# A nanobody against cytidine deaminase

The target, cytidine deaminase from a Nitrospirota bacterium: MSELLVLIKAAQEALGFSQPRYSNFSVGVAVQTESGRVYKGSNFENPSLMMSLCAEKVAILKALSEVKEDIKKILILSQEDEYCYPCGSCRQFIYEFCPQAEIYLYSSKGIKKYTIEELLPHAFKR

The starting nanobody: DVQLQASGGGSVQAGGSLRLSCVASQNIFEFNFTGWYRQVPGSQRERVALIRFDGNTDAGSVEGRFTISRDNAKNSIYLQMNNLKPEDSAVYYCRALVVEEYWGQGTQVTVSS

The two are predicted to dock like this:
């Protein structure tokens, strides 16, 4: 129980650093490694939207640049009533680097849990 | 385990005011979505007010007549209901979303013409 609450609080903190200059849609993400370490990310938008950084990528890259552990949980937080599902490129990114992670979406409507296979059936593979 | 206790309901004439209270058994309101909902028999619960974890509030369907507030020192949220109308008669429930959803037991509000 406390693991998800820790992630919710971490994602809330990350939300405060979001720079959603074009969408005005703030996202906070927290990831947790096997040892329980938590890393946070928020979204940063660019006028060229393909250059924007998703909160998921920021959080995952911070963890993977610091520790050699699997990421076990990813929590994505939106302040809106709607859930913030990862975009297609973030789903492919999670598939590559965090294939066993539990993915939690949290909004005012509640919490949902997914695997990456549920979110990206038929992922690109080599 | 979290317990929510709602109170402050009662009977009032149209145009009157009531203040509902919801007390949590532990400090859960500070970092979570919390709000007030109401239900008329035969209908689904509808949200009338929400406080987000950053303190911002959503306007509900009640045209600004209801105001939600929070007192973290008392583990409490409140609903100030002004200019009450007969249509506002319902059971009012408080809700906290932590990891799981927690609901108070409800408090009846009855507004007479």
């Amino acid at each position: 129980m406390s693991e998800l609450l820790v992630l919710i609080k971490a994602a809330q903190e990350a939300l405060g650093f979001s720079q959603p200059r074009y969408s005005n849609f703030s996202v906070g993400v927290a990831v947790q490694t096997e040892s329980g370490r938590v890393y946070k990310g928020s979204n940063f938008e660019n006028p060229s939207l393909m250059m924007s950084l998703c909160a998921e990528k920021v959080a995952i890259l911070k963890a993977l640049s610091e520790v050699k552990e699997d990421i076990k949980k990813i929590l994505i937080l939106s302040q809106e009533d709607e859930y913030c599902y990862p975009c297609g490129s973030c789903r492919q990114f999670i598939y590559e680097f965090c294939p066993q992670a539990e993915i939690y979406l949290y909004s005012s409507k509640g919490i949902k849990k997914y695997t990456i296979e549920e979110l990206l059936p038929h992922a690109f593979k080599r | 385990d979290v317990q929510l206790q709602a109170s402050g309901g009662g009977s009032v004439q149209a145009g009157g005011s009531l203040r509902l209270s919801c007390v949590a058994s532990q400090n859960i309101f500070e970092f979570n979505f919390t709000g007030w909902y109401r239900q008329v028999p035969g209908s689904q619960r509808e949200r009338v007010a929400l406080i987000r974890f950053d303190g911002n509030t959503d306007a509900g369907s009640v045209e600004g007549r209801f105001t939600i507030s929070r007192d973290n020192a008392k583990n409490s949220i409140y609903l100030q209901m002004n200019n009450l109308k007969p249509e506002d008669s319902a059971v009012y429930y408080c809700r906290a979303l932590v990891v799981e959803e927690y609901w108070g037991q409800g408090t009846q509000v009855t507004v007479s013409s």

The site on the target combines a helical face (L4, L5, I8, Q12, L15), strand residues Y106 and I111, and loops bearing S2, E80, D81 and S107 to G110. Numbering is sequential along each chain, not an antibody scheme.

All structures and outcomes here come from computation, with nothing measured in an assay. Each variant mutates the binder and is compared with the baseline, the best design so far.

## CDR1 and CDR3 around target Y106

Would N to S at position 32, with F to Y at position 33, be expected to raise or lower binding? Lower it, most likely. In CDR1, Y33 rests against target Y106, S107 and S108 just as F33 does. S32 still grazes target Q12 and Y106 but no longer L5, which binder V99 now meets. These small differences do not explain the loss.

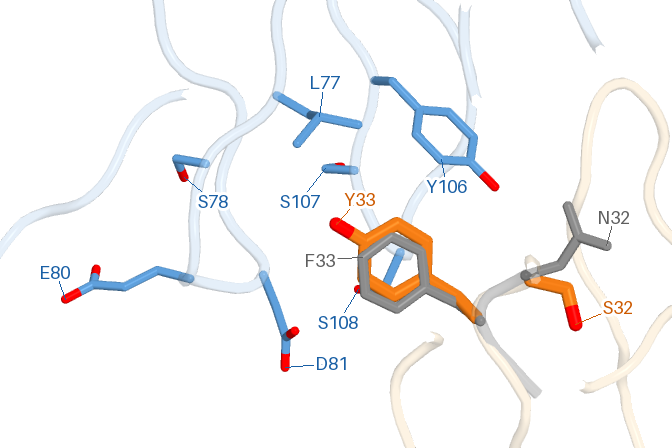
S32 and Y33 near target Y106 to S108, with old side chains gray, new ones orange and target residues blue. Dashes in these pictures mark polar contacts in a single prediction; the description keeps to bonds found in a majority of the models.

Is F to I at position 31, with R to F at position 95, enhancing, neutral or detrimental? Detrimental, by prediction. In the baseline, F31 leans on target K9, and CDR3's R95 hydrogen-bonds to the backbone of target S108, which phenylalanine's side chain cannot do. The variant has no reliable pose, and either mutation could be responsible.

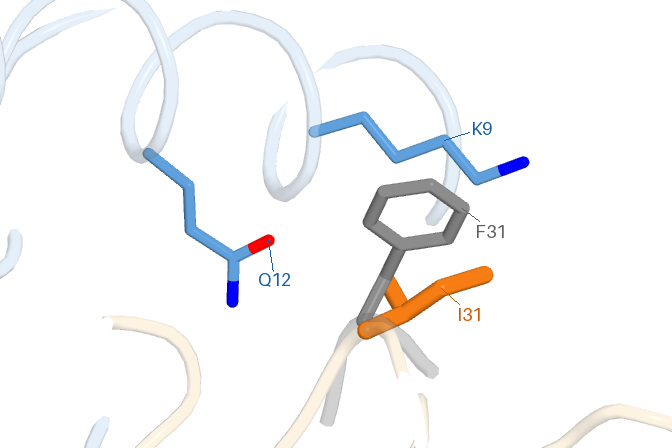
F to I at position 31, with target K9 and Q12.

How does F to S at position 33 affect affinity? Predicted affinity decreases sharply. The ring that covers target Y106 to S108 is gone, and the model cannot place the binder with confidence. Serine is probably too small to fill this space.

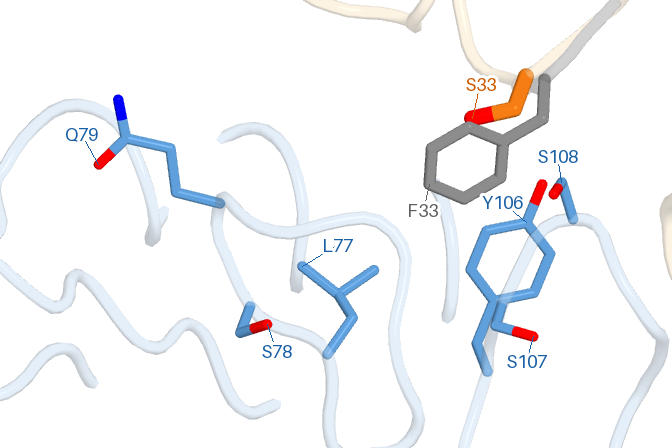
F to S at position 33, with target L77 to Q79 and Y106 to S108.

Could F to Y at position 33, with V to L at position 98, cost the binder some grip? No, the modelled grip tightens, and this variant becomes the baseline. Y33 keeps the ring's contacts. In CDR3, L98 retains the backbone hydrogen bond to target Y106 and also reaches target L5. Binder N32 now lies against target Y106 and hydrogen-bonds to it and Q12, although binder F31 leaves target K9 and binder L97 loses its backbone bond to Y106. The longer hydrophobic side chain at 98 plausibly helps, but neither mutation is tested alone.

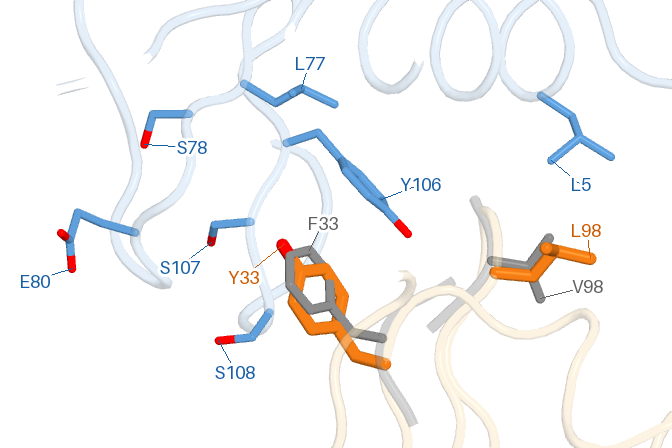
Y33 and L98, with target L5 and Y106 to S108.

Is Y to N at position 33 worth making? Probably not; binding is predicted to fall steeply. No dependable pose remains. Asparagine offers polar groups but presumably lacks the broad surface that tyrosine lays over target Y106 to S108.

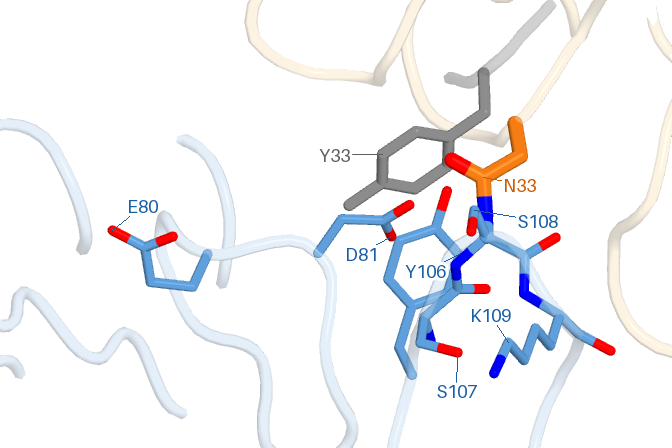
Y to N at position 33, with target E80, D81 and Y106 to K109.

## The helical face and the 106–110 stretch

Should N to V at position 32, with V to M at position 99, raise or lower binding? Lower it greatly, the model predicts. V32 cannot make asparagine's hydrogen bonds to target Q12 and Y106. In CDR3, M99 keeps target L4 but trades L5 for Y104 and I111. The pose shifts: binder Y33 gains a hydrogen bond to target D81, but binder R47 and R95 lose their links to target D81 and S108.

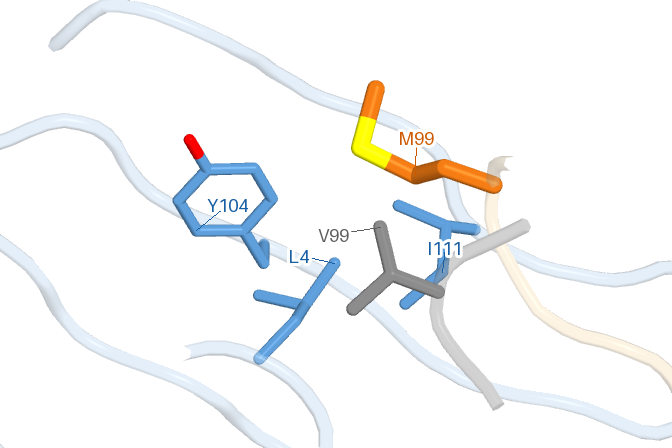
V to M at position 99, with target L4, Y104 and I111, the old binder laid onto the new pose.

How would you classify Y to L at position 33, with L to R at position 97? Strongly detrimental in the model, which finds no convincing pose. CDR3's L97 normally nestles against target Y106, S108 and G110. Arginine brings length and charge to that spot while position 33 loses its ring, so the causes cannot be separated.

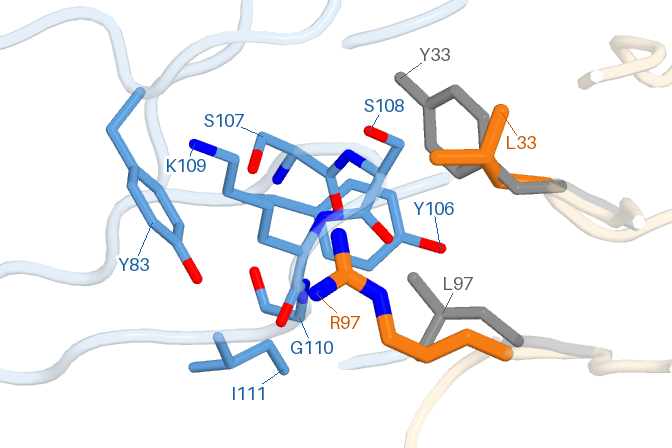
L33 and R97 laid onto the earlier pose, with target Y83 and Y106 to I111.

What does N to L at position 32 do to affinity? Computed affinity drops a long way. Leucine finds hydrophobic partners in target L5 and I8 but gives up the hydrogen bonds to Q12 and Y106. Binder R47 also loses target D81 and S108, despite new contacts from binder F31 and Y33. Asparagine's polar links appear to be worth more here than extra hydrophobic contact.

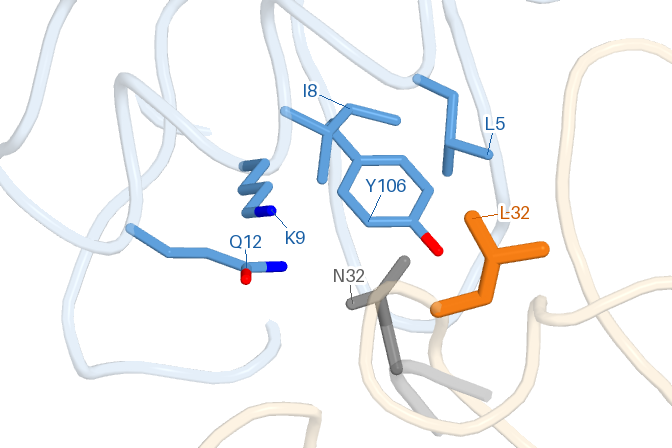
N to L at position 32, with target L5, I8, K9, Q12 and Y106.

Might Y to L at position 33, with L to Q at position 97, weaken the grip? Yes, the predicted grip loosens greatly, and the pose is uncertain. Both mutations alter side chains that lie on target Y106 and S108. Using uncharged glutamine in place of arginine does not rescue the pairing with L33.

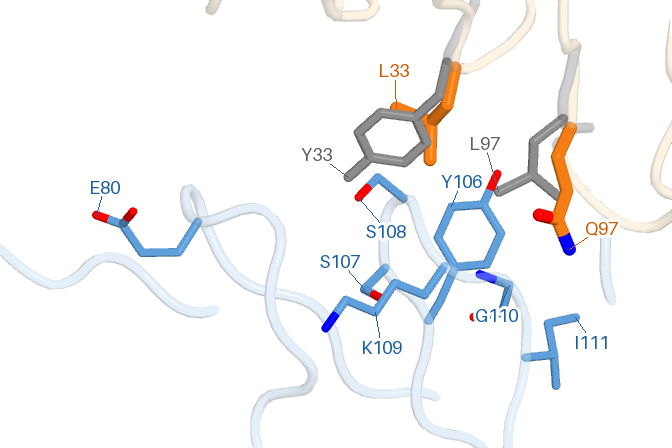
L33 and Q97 laid onto the earlier pose, with target E80 and Y106 to I111.

Is it worth changing F to Y at position 53 and L to W at position 97? Probably not; a large loss is predicted, with no trustworthy pose. CDR2's F53 sits against target Q12 and L15, where tyrosine would add a hydroxyl. Tryptophan may be too bulky beside target G110, though neither effect is isolated.

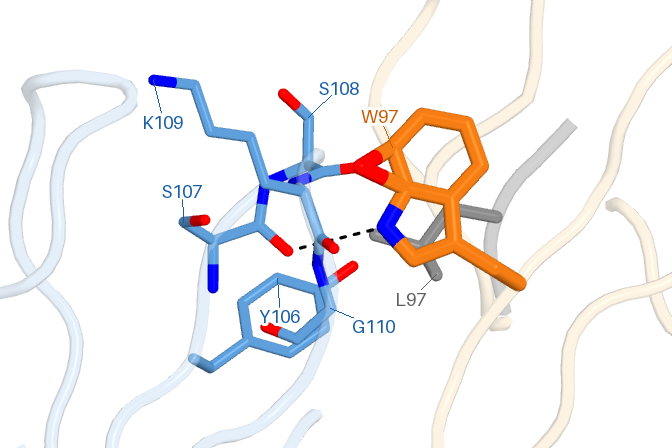
L to W at position 97, with target Y106 to G110.

Would L to H at position 97 be expected to raise or lower binding? Lower it, and by a lot. This mutation alone leaves the binder without a settled pose. The surface formed by target Y106, S108 and G110 seems to suit leucine's nonpolar branches better than a flat, polar ring.

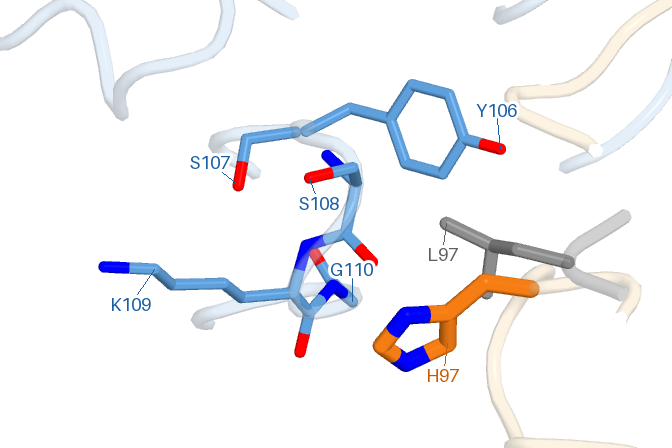
L to H at position 97, with target Y106 to G110.

Is Y to S at position 33, with L to Y at position 97, enhancing, neutral or detrimental? Heavily detrimental, as computed. No credible pose emerges, so a ring at 97 apparently cannot replace the one at 33 over target Y106 and S108. Serine at 33 has already fared badly on its own.

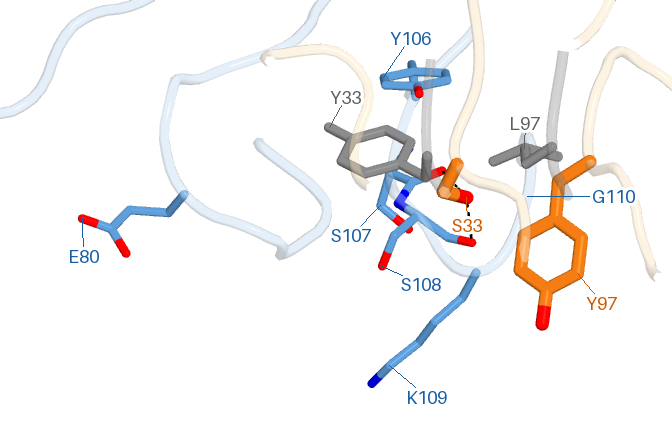
S33 and Y97, with target E80 and Y106 to G110.

## CDR2 and its neighbours

How does R to Y at position 52, with F to R at position 53, affect affinity? Predicted affinity decreases sharply. R52's hydrogen bond to the backbone of target Q79 disappears, and Y52 only brushes target D81. R53 abandons target Q12 and L15 and merely skims K9, a like charge. Binder N32 also loses its bond to target Q12, and binder R47 and L50 let go of S108.

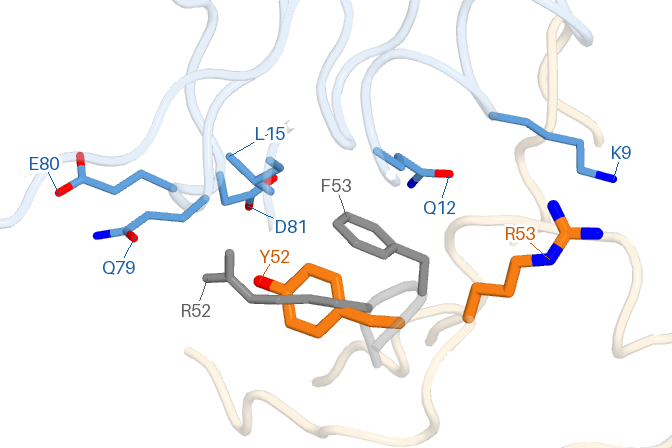
Y52 and R53, with target K9, Q12, L15 and Q79 to D81.

Could Y to Q at position 33, with F to Q at position 53, cost some grip? Yes, a great deal in the model, which cannot settle on a pose. Two rings give way to flexible amides, probably leaving less surface against target Y106 to S108 and against Q12 and L15.

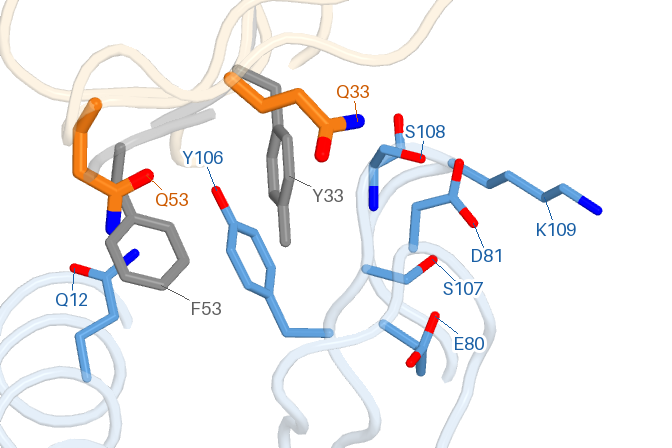
Q33 and Q53 laid onto the earlier pose, with target Q12, E80, D81 and Y106 to K109.

Is R to P at position 52, with R to A at position 95, worthwhile? Probably not; binding is predicted to fall steeply, and the pose is unresolved. Neither new side chain can donate the arginines' hydrogen bonds to the backbone of target Q79 and S108. Proline may also distort CDR2.

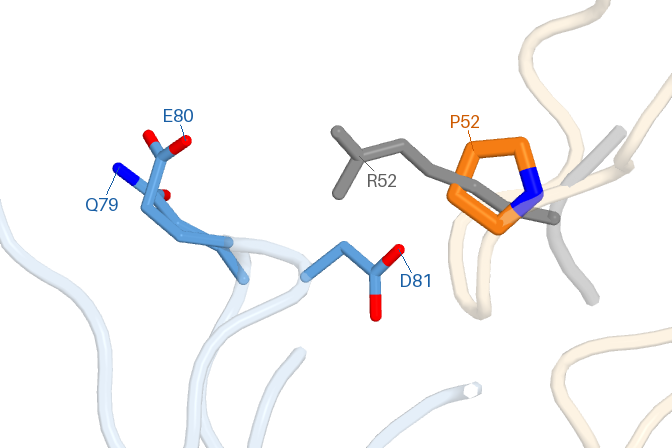
R to P at position 52, with target Q79 to D81.

Would R to K at position 52, with V to S at position 99, raise or lower binding? A large drop is expected. K52 preserves the bond to target Q79, but S99 exchanges valine's close fit on target L4 and L5 for glancing contacts. Binder N32 loses its hold on target Q12 and Y106, while binder L97 regains its backbone bond to Y106. Lost hydrophobic contact at 99 is a plausible but unproven cause.

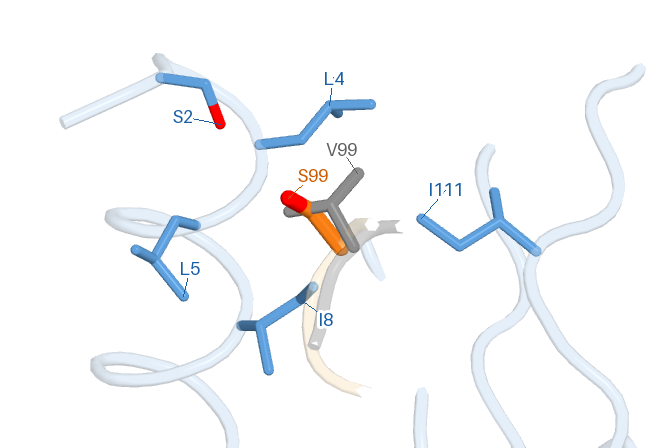
V to S at position 99, with target S2, L4, L5, I8 and I111.

How does Y to M at position 33, with F to K at position 53, rate? Strongly detrimental, by prediction, with no firm pose. Methionine is hydrophobic but offers target Y106 to S108 no flat face, and lysine puts a charge near target L15. Either could account for the loss.

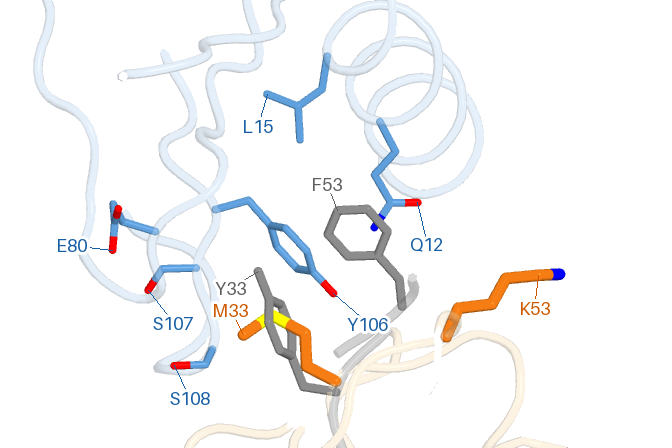
M33 and K53 laid onto the earlier pose, with target Q12, L15, E80 and Y106 to S108.

## Around target D81 and the rim

What is the effect of L to H at position 50 on affinity? Predicted affinity increases, and the mutation joins the baseline. In CDR2, L50 touches target S108, whereas H50 lies against target D81 and hydrogen-bonds to it. Binder R52 gains a salt bridge to D81, and binder N32 a hydrogen bond to target K9. Histidine likely suits this position because it can donate to a carboxylate, which leucine cannot.

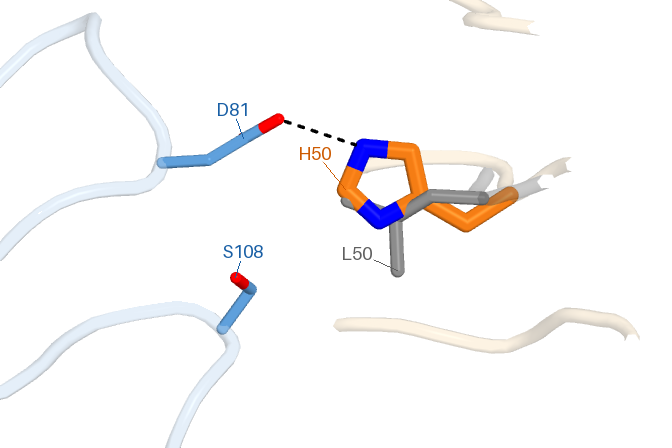
L to H at position 50, with target D81 and S108.

Could F to S at position 29, with D to T at position 54, cost the binder some grip? No, the computed grip tightens, and both mutations are kept. Neither position, in CDR1 and CDR2 respectively, touches the target steadily before or after. Binder N32 even loses its bond to target K9, and binder R52 its bond to Q79. The contacts do not explain this gain.

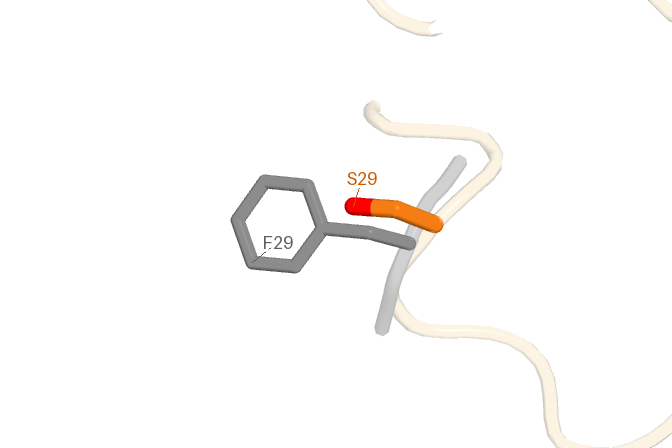
F to S at position 29, with no target residue close enough to draw.

## What this target wants

The best design carries S29, Y33, H50, T54 and L98. It has a confidently modelled interface and is predicted to bind far better than the starting nanobody.

Its sequence: DVQLQASGGGSVQAGGSLRLSCVASQNISEFNYTGWYRQVPGSQRERVAHIRFTGNTDAGSVEGRFTISRDNAKNSIYLQMNNLKPEDSAVYYCRALLVEEYWGQGTQVTVSS

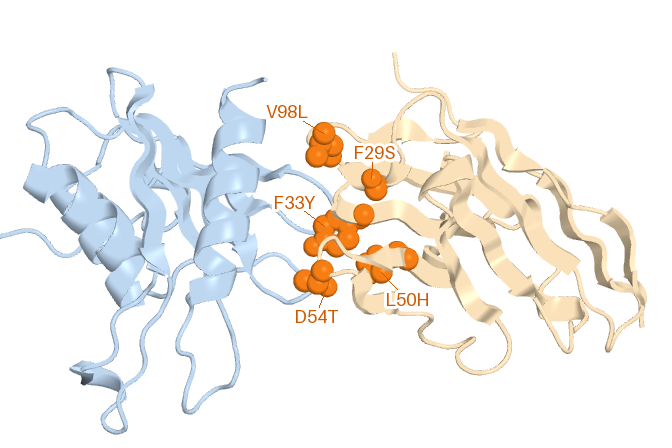
The whole final complex, target pale blue and binder pale orange, with side chains that differ from the start as orange spheres.

The predictions favor an aromatic ring at binder position 33 and leucine at 97, together covering the target's Y106 to G110 stretch. They favor asparagine at 32, bridging target Q12 and Y106. On the helical face, they favor hydrophobic binder residues: L98 and V99 against target L5 and L4, and F53 against Q12 and L15, although these are only ever changed alongside other mutations.

Around target D81, the modelled preference is for hydrogen-bond donors and positive charge, supplied by binder H50, R52 and framework R47, while binder R95 holds the backbone of target S108. Binder D58 remains an untested like charge near D81.

The predictions argue against small polar side chains at 33, hydrophobic ones at 32, and rings or polar groups at 97. They also discourage new contacts that come at the expense of the hydrogen bonds and salt bridges around target Y106, S108 and D81.